A minibinder against an MmcQ/YjbR family DNA-binding protein

The starting design is an 89-residue minibinder that meets its target, an MmcQ/YjbR family DNA-binding protein from Tessaracoccus, with its strands and the loops between them.

Target sequence: MPHAFDPHHPTLVRVRQLALALPGAAEKLVVGHPAFYTRKVFAYFGMSYKTGDTWTHNPVSVSVLLPDDERLALLEEARCFVPGYIGPAGFVGVLLDDATDWEEIGELLEESFRLTAGARLVAALDGRHRSS

Starting design: MENILVEFESKEEAMEFLKKLVEKAYPDAEIKEMDHPNIIAAVYTKDFLPPAVLYYDEEKGKYVVEIQNYDENEIEKALKSKELKKFLR

Predicted complex (target, then binder):
Amino acid sequence: MPHAFDPHHPTLVRVRQLALALPGAAEKLVVGHPAFYTRKVFAYFGMSYKTGDTWTHNPVSVSVLLPDDERLALLEEARCFVPGYIGPAGFVGVLLDDATDWEEIGELLEESFRLTAGARLVAALDGRHRSS
Amino acid sequence: MENILVEFESKEEAMEFLKKLVEKAYPDAEIKEMDHPNIIAAVYTKDFLPPAVLYYDEEKGKYVVEIQNYDENEIEKALKSKELKKFLR
């Protein structure tokens, strides 16, 4: 599938910067969408979602894996959604715009990383936090 | 890891390949046909990340099986099997 987004899209660049700062993180395309991974994908950019019978295609957004209680709490917010394809895996999408709290996005990315990366990479992240 | 893309002229041939891939590489996985604008079917495992997906690429005019989130040794072994080799050119 061709690229769903311009690789230089400014919001994508911002998400990429945050995601690739995590230990061992890399980027690839999954069904034409930017995905950030270690041994598992922990974030997708721009995944489509359905409301009623209507699809919203390729929203400017980031989707992350979270524990069920936190995911369900976020889904109470209008900016959050259940993405198609990866929603059954426990991912929640967050729409991104000029009002986005980027510290919050960084925390969501880190939490998803902690659920997916394995103990070695999580320990590497904890070591960086003590050093900085 | 880069994804592996296998292209087909027909949906039926692509689905046959996907079913055999699951039998060889992901015997406990489920193939679900998707209500999705771009994705025709996806493979779901207990690992919660789909290792393979089927879609139609309008620019190529082809059906594509995209293999992702995979173990390289298991996928290489499966793709070299007689059952799957006939689909690769």

The target's Tyr85 lies against the binder's Ile39, Ala42, Pro50 and Val53, and takes hydrogen bonds from binder Tyr44 and Gln68. Binder His36 and Pro37 rest on target Trp55, while binder Asp35 forms a salt bridge with target Lys50. Elsewhere, binder Phe48 touches target Ala89, and binder Asn3 and Glu66 hydrogen-bond to the target backbone at Leu29 and Val31, respectively. All structures and effects described here are computed predictions about the interface, not measurements.

The mutant combining D35S and F48I is predicted to bind more weakly than the starting design. Serine, short and uncharged, gives up the salt bridge to target Lys50, while the new isoleucine lies against target Lys40 and Leu65 instead of Ala89. The lost charge pair is a plausible cause, but the two substitutions cannot be separated.

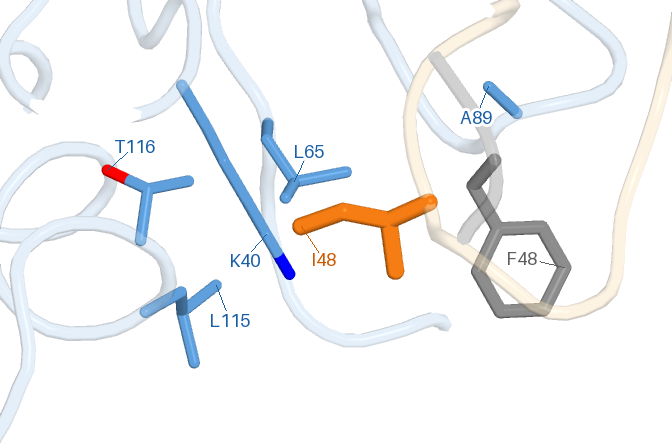
F48I beside target Lys40, Leu65 and Ala89, with the old side chain in gray, the new one in orange and target residues in blue. Only one of the repeated predictions is pictured each time, with dashes for its possible hydrogen bonds; a bond that most other predictions lack is treated as absent in the text.

With D57S and E66K, the predicted effect is strongly negative. No reliable binding arrangement emerges, so there are no new contacts to read. Binder Asp57 only grazes the target's N-terminus in the starting design, whereas Glu66, on a strand, hydrogen-bonds to the backbone of target Val31. Lysine cannot accept a hydrogen bond as a carboxylate does, which makes E66K the likelier suspect.

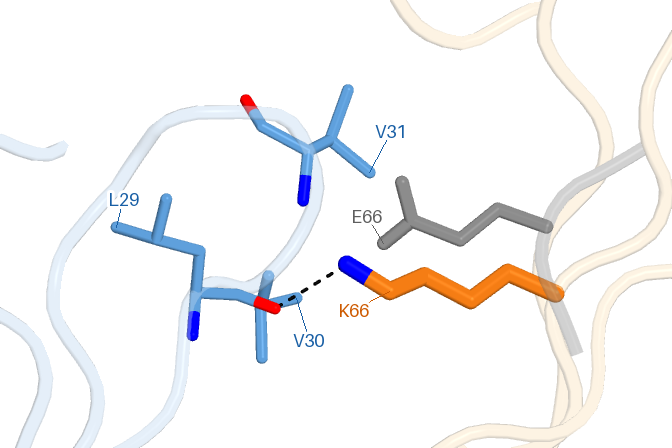
E66K with target Leu29, Val30 and Val31.

I39V is predicted to be beneficial. One carbon smaller, this binder loop residue lets go of target Val31 but stays against Tyr85. Binder His36 now reaches Tyr85 and Glu66 settles against Val31, while binder Ala42 and Gln68 lose their contacts with Tyr85. The smaller side chain may let its neighbors fit better. The mutant becomes the best design so far.

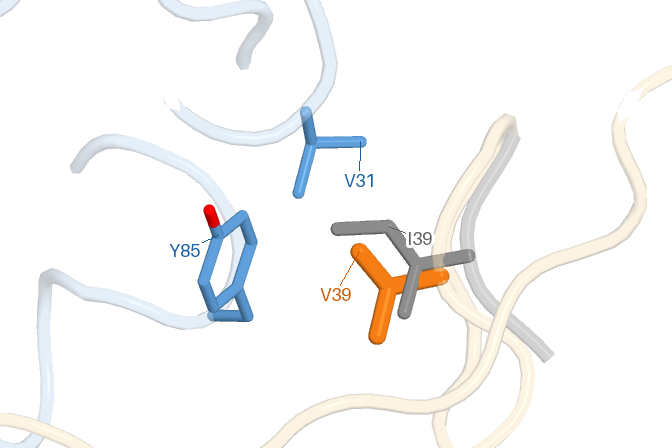
I39V with target Val31 and Tyr85.

Q68R is predicted to bind far more weakly than that design. The binder's loop glutamine only brushes target Val30, Val31, Tyr44 and Tyr85, yet with arginine the complex cannot be placed with confidence. A long, positively charged side chain probably fits poorly among these largely nonpolar residues.

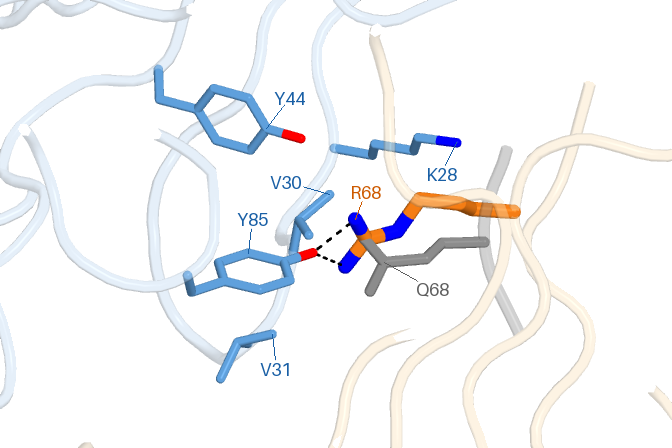
Q68R among target Lys28, Val30, Val31, Tyr44 and Tyr85.

For P37K, the predicted effect is negative. The binder's loop proline sits against target Trp55 and His57, whereas lysine finds no lasting partner. The binder moves, gaining contacts from Asp47 to target Lys40 and Val41 but losing the hydrogen bonds from its Met1 and Asn3 to target Lys28. Proline likely both stiffens the loop and offers a compact surface to the aromatic rings.

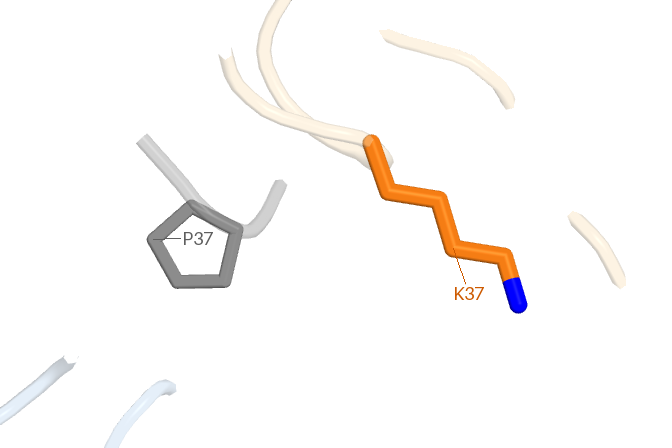
P37K, with the old binder overlaid on the new pose and no target residue near enough to draw.

V39I together with F48L is predicted to be deleterious. Restoring isoleucine brings back its contact with target Val31 and the earlier arrangement around Tyr85, which binder His36 no longer reaches. Leucine touches target Leu65, as Phe48 does in the best design so far. Undoing the valine substitution could explain the result without any cost from the leucine.

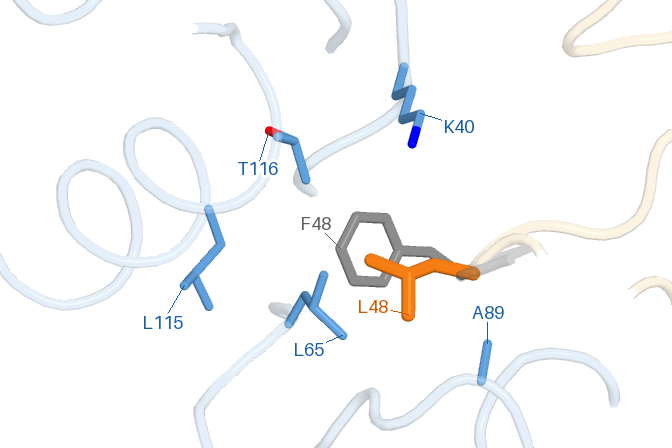
F48L with target Lys40, Leu65 and Ala89.

The mutant carrying M1L and P37Y is predicted to bind more weakly. Tyrosine keeps the proline's contact with target His57 but not with Trp55, and the binder repositions. Its first residue loses backbone hydrogen bonds to target Lys28 and Tyr37, and its Asn3 leaves target Lys28 and Leu29. The N-terminus also lets go with P37K alone, so the leucine need not be responsible.

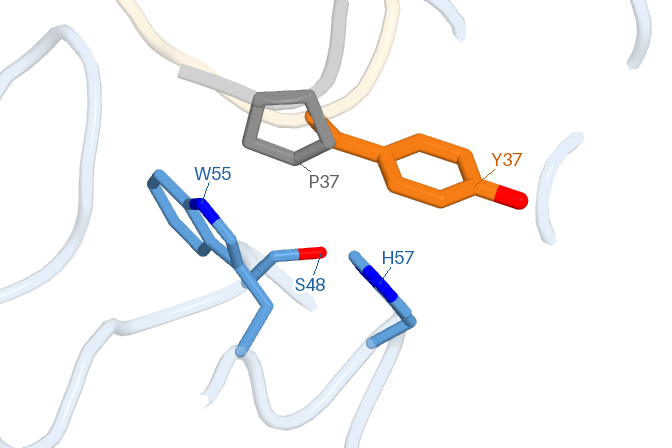
P37Y near target Ser48, Trp55 and His57.

D35W has a negative predicted effect. On this binder strand, tryptophan trades the salt bridge with target Lys50 for contact with target Trp55. The binder again shifts and loses its N-terminal hydrogen bonds to target Lys28. Taken with the serine mutant, this suggests that the negative charge is worth more here than added aromatic surface.

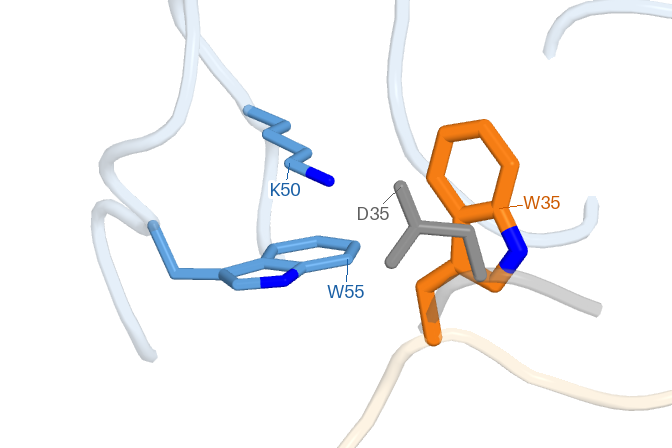
D35W with target Lys50 and Trp55.

Q68I with N69E is predicted to be strongly beneficial. Both original loop residues only skim the target. Ile68 now nestles against target Val30 and hydrogen-bonds through its backbone to Lys28, while Glu69 lies along target Lys40 and hydrogen-bonds to the backbone of Val41. Binder Leu49 also gains target Leu65, though binder Asp57 loses a hydrogen bond to target Met1. A nonpolar side chain beside a valine and an acid near a lysine both make chemical sense, but their shares are unknown. Both are carried forward in the new best design so far.

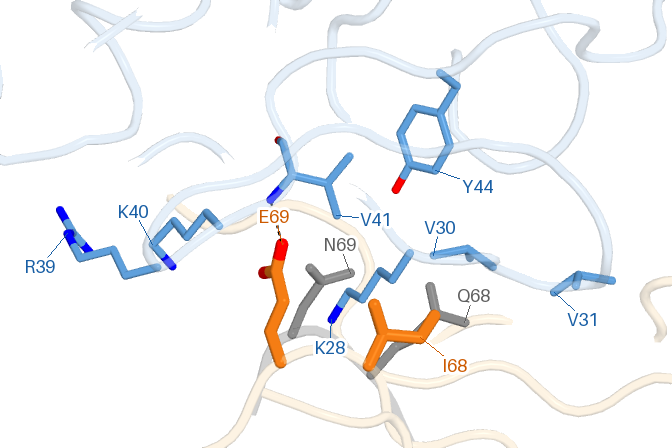
Q68I and N69E with target Lys28, Val30, Lys40 and Val41.

Combining H36N and I68M gives a mutant predicted to bind much more weakly. Methionine retains the isoleucine's contacts with target Lys28 and Val30. Asparagine, on a binder strand, still touches target Trp55 but loses the histidine's contact with Gly84, and binder Pro50 comes away from target Ile86. The missing histidine ring may matter, though the more flexible methionine could also carry a cost.

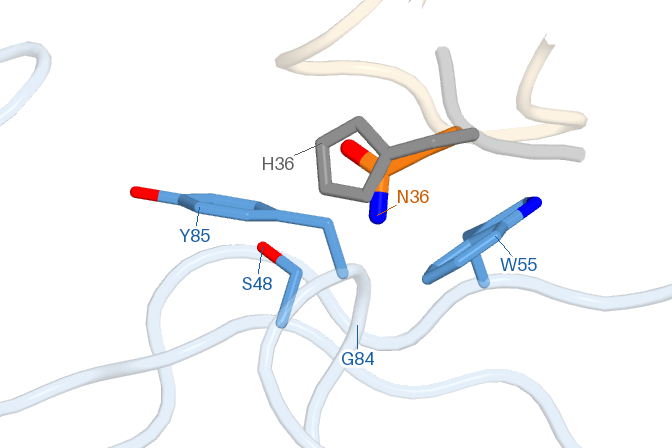
H36N with target Trp55, Gly84 and Tyr85.

The pair A42G and E59I is predicted to be deleterious. Neither alanine nor glycine at binder position 42 holds a steady contact here. Isoleucine loosens the glutamate's contact with target Met1, and binder Glu66 no longer rests against target Val31. These small changes explain little, though glycine may destabilize the strand it sits in.

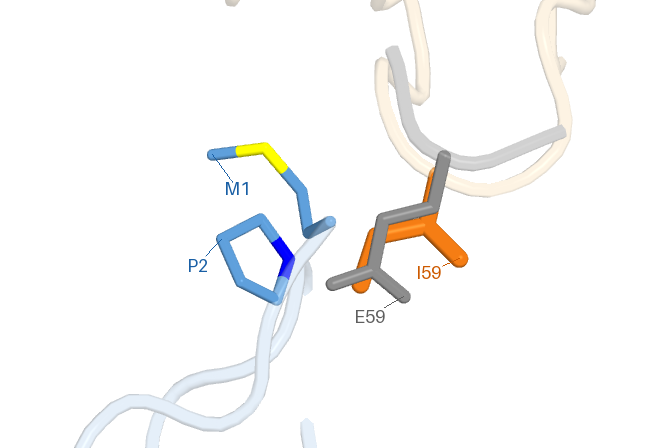
E59I near target Met1 and Pro2.

For M34Q with P50V, the predicted effect is strongly positive. Glutamine, on a binder strand, lies against target Tyr85 just as methionine does. The loop proline touches target Ile86 and Ala89, whereas valine covers Tyr85 and Ile86. Binder Ala42 returns to Tyr85, Phe48 meets target Arg39, and Asp57 regains its hydrogen bond to target Met1. A snugger fit around Tyr85 is a reasonable explanation, although neither substitution is tested alone. This mutant takes over as the best design so far.

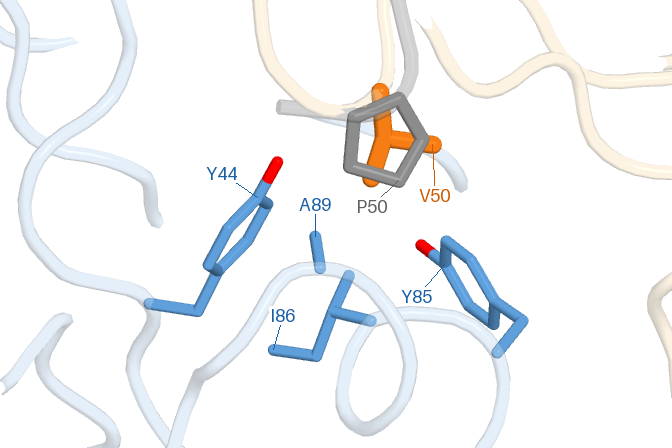
P50V with target Tyr44, Tyr85, Ile86 and Ala89.

M1Q with E59F is predicted to be neutral. The binder's first residue keeps its hydrogen bonds to target Lys28 and Tyr37, which come from its backbone and so need no particular side chain. Phenylalanine touches target Pro2 as the glutamate does. Neither substitution is kept.

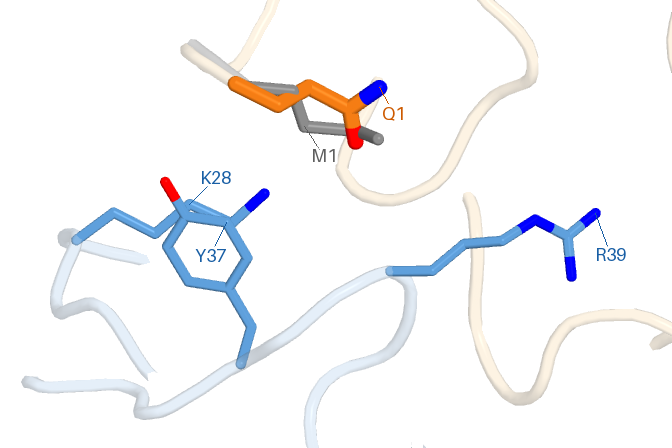
M1Q with target Lys28, Tyr37 and Arg39.

The mutant with P37G and F48H is predicted to bind more weakly. Glycine loses target His57 and keeps only a glancing contact with Trp55. Histidine exchanges the phenylalanine's contact with target Arg39 for one with Leu65 and a hydrogen bond to the backbone of Ala89. The result fits the other replacements of binder Pro37, though the histidine may contribute.

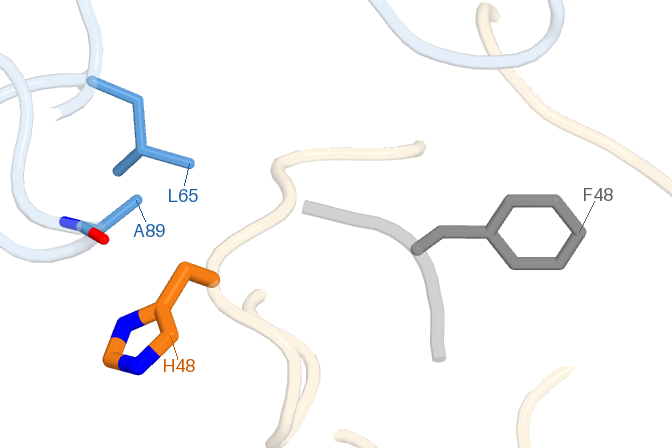
F48H with target Leu65 and Ala89, the old binder overlaid on the new pose.

M1A and Y55N together leave predicted binding essentially unchanged. Alanine keeps the backbone hydrogen bond to target Lys28 but not the one to Tyr37. Asparagine, on a binder strand, retains the tyrosine's contact with target Val31 but loses target Met1. New contacts, including a salt bridge from binder Asp71 to target Arg39, may offset these losses. The best design so far stands.

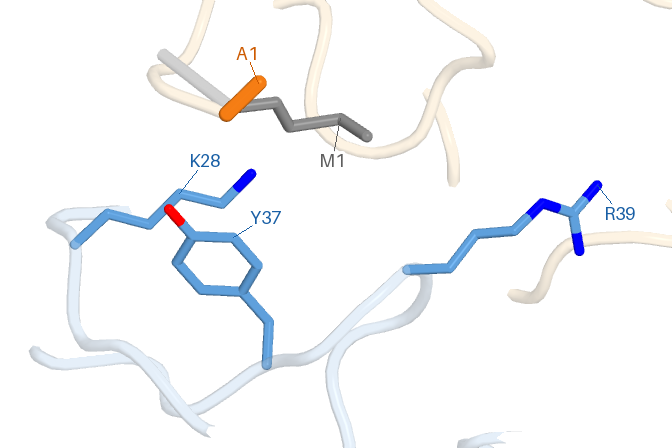
M1A with target Lys28, Tyr37 and Arg39.

The predicted effect of V53I with Y56I is neutral. Both lie on the same binder strand. Ile53 adds target Val31 to the valine's contact with Tyr85, but binder Ala42 and Val50 come off Tyr85, so the extra bulk seems only to redistribute the packing. Position 56 scarcely reaches target Met1 with either side chain.

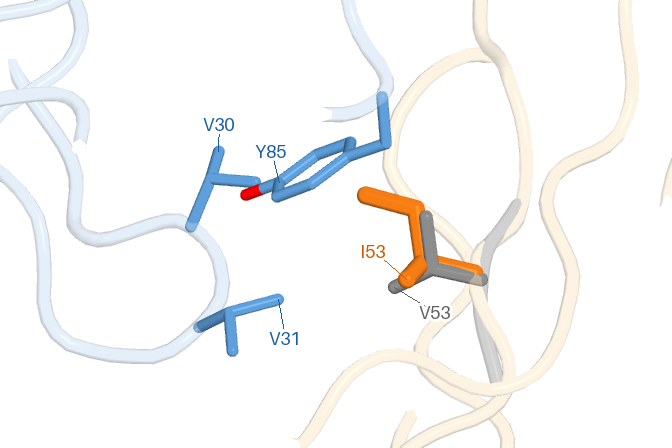
V53I with target Val30, Val31 and Tyr85.

The best design overall carries M34Q, I39V, P50V, Q68I and N69E. It has a confidently modelled interface and is predicted to bind far more tightly than the starting design.

Final design: MENILVEFESKEEAMEFLKKLVEKAYPDAEIKEQDHPNVIAAVYTKDFLVPAVLYYDEEKGKYVVEIIEYDENEIEKALKSKELKKFLR

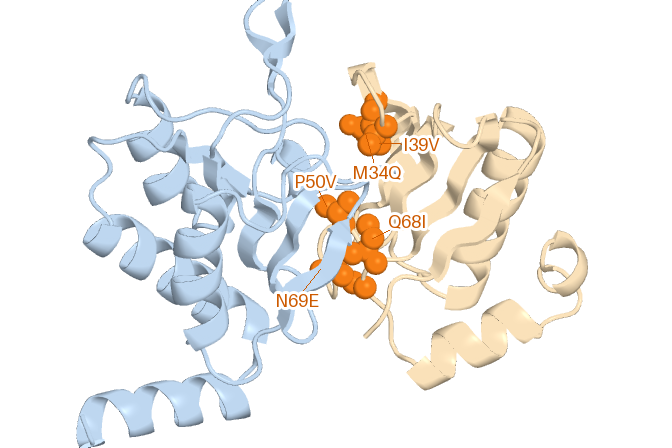
The final complex, with the target in pale blue, the binder in pale orange and side chains that differ from the start as orange spheres.

The predictions favor a binder that surrounds target Tyr85 with modestly sized side chains, notably Val39, Val50 and Val53, supported by Gln34, His36, Ala42 and Tyr44. They favor an acid at binder position 35 for target Lys50, and histidine and proline at 36 and 37 against target Trp55. On the other side, they favor isoleucine at 68 against target Val30, with glutamates at 66 and 69 bonding to the target backbone at Val31 and Val41. Only the preferences at 35, 37 and 39 and the rejection of arginine at 68 rest on single substitutions; the others are inferred from pairs or contacts.

Binder positions 1, 55, 56 and 59 appear more forgiving, each having changed in a neutral mutant. The predictions argue against removing the charge at 35, replacing Pro37, enlarging Val39, or placing a positive charge at 68 and probably at 66.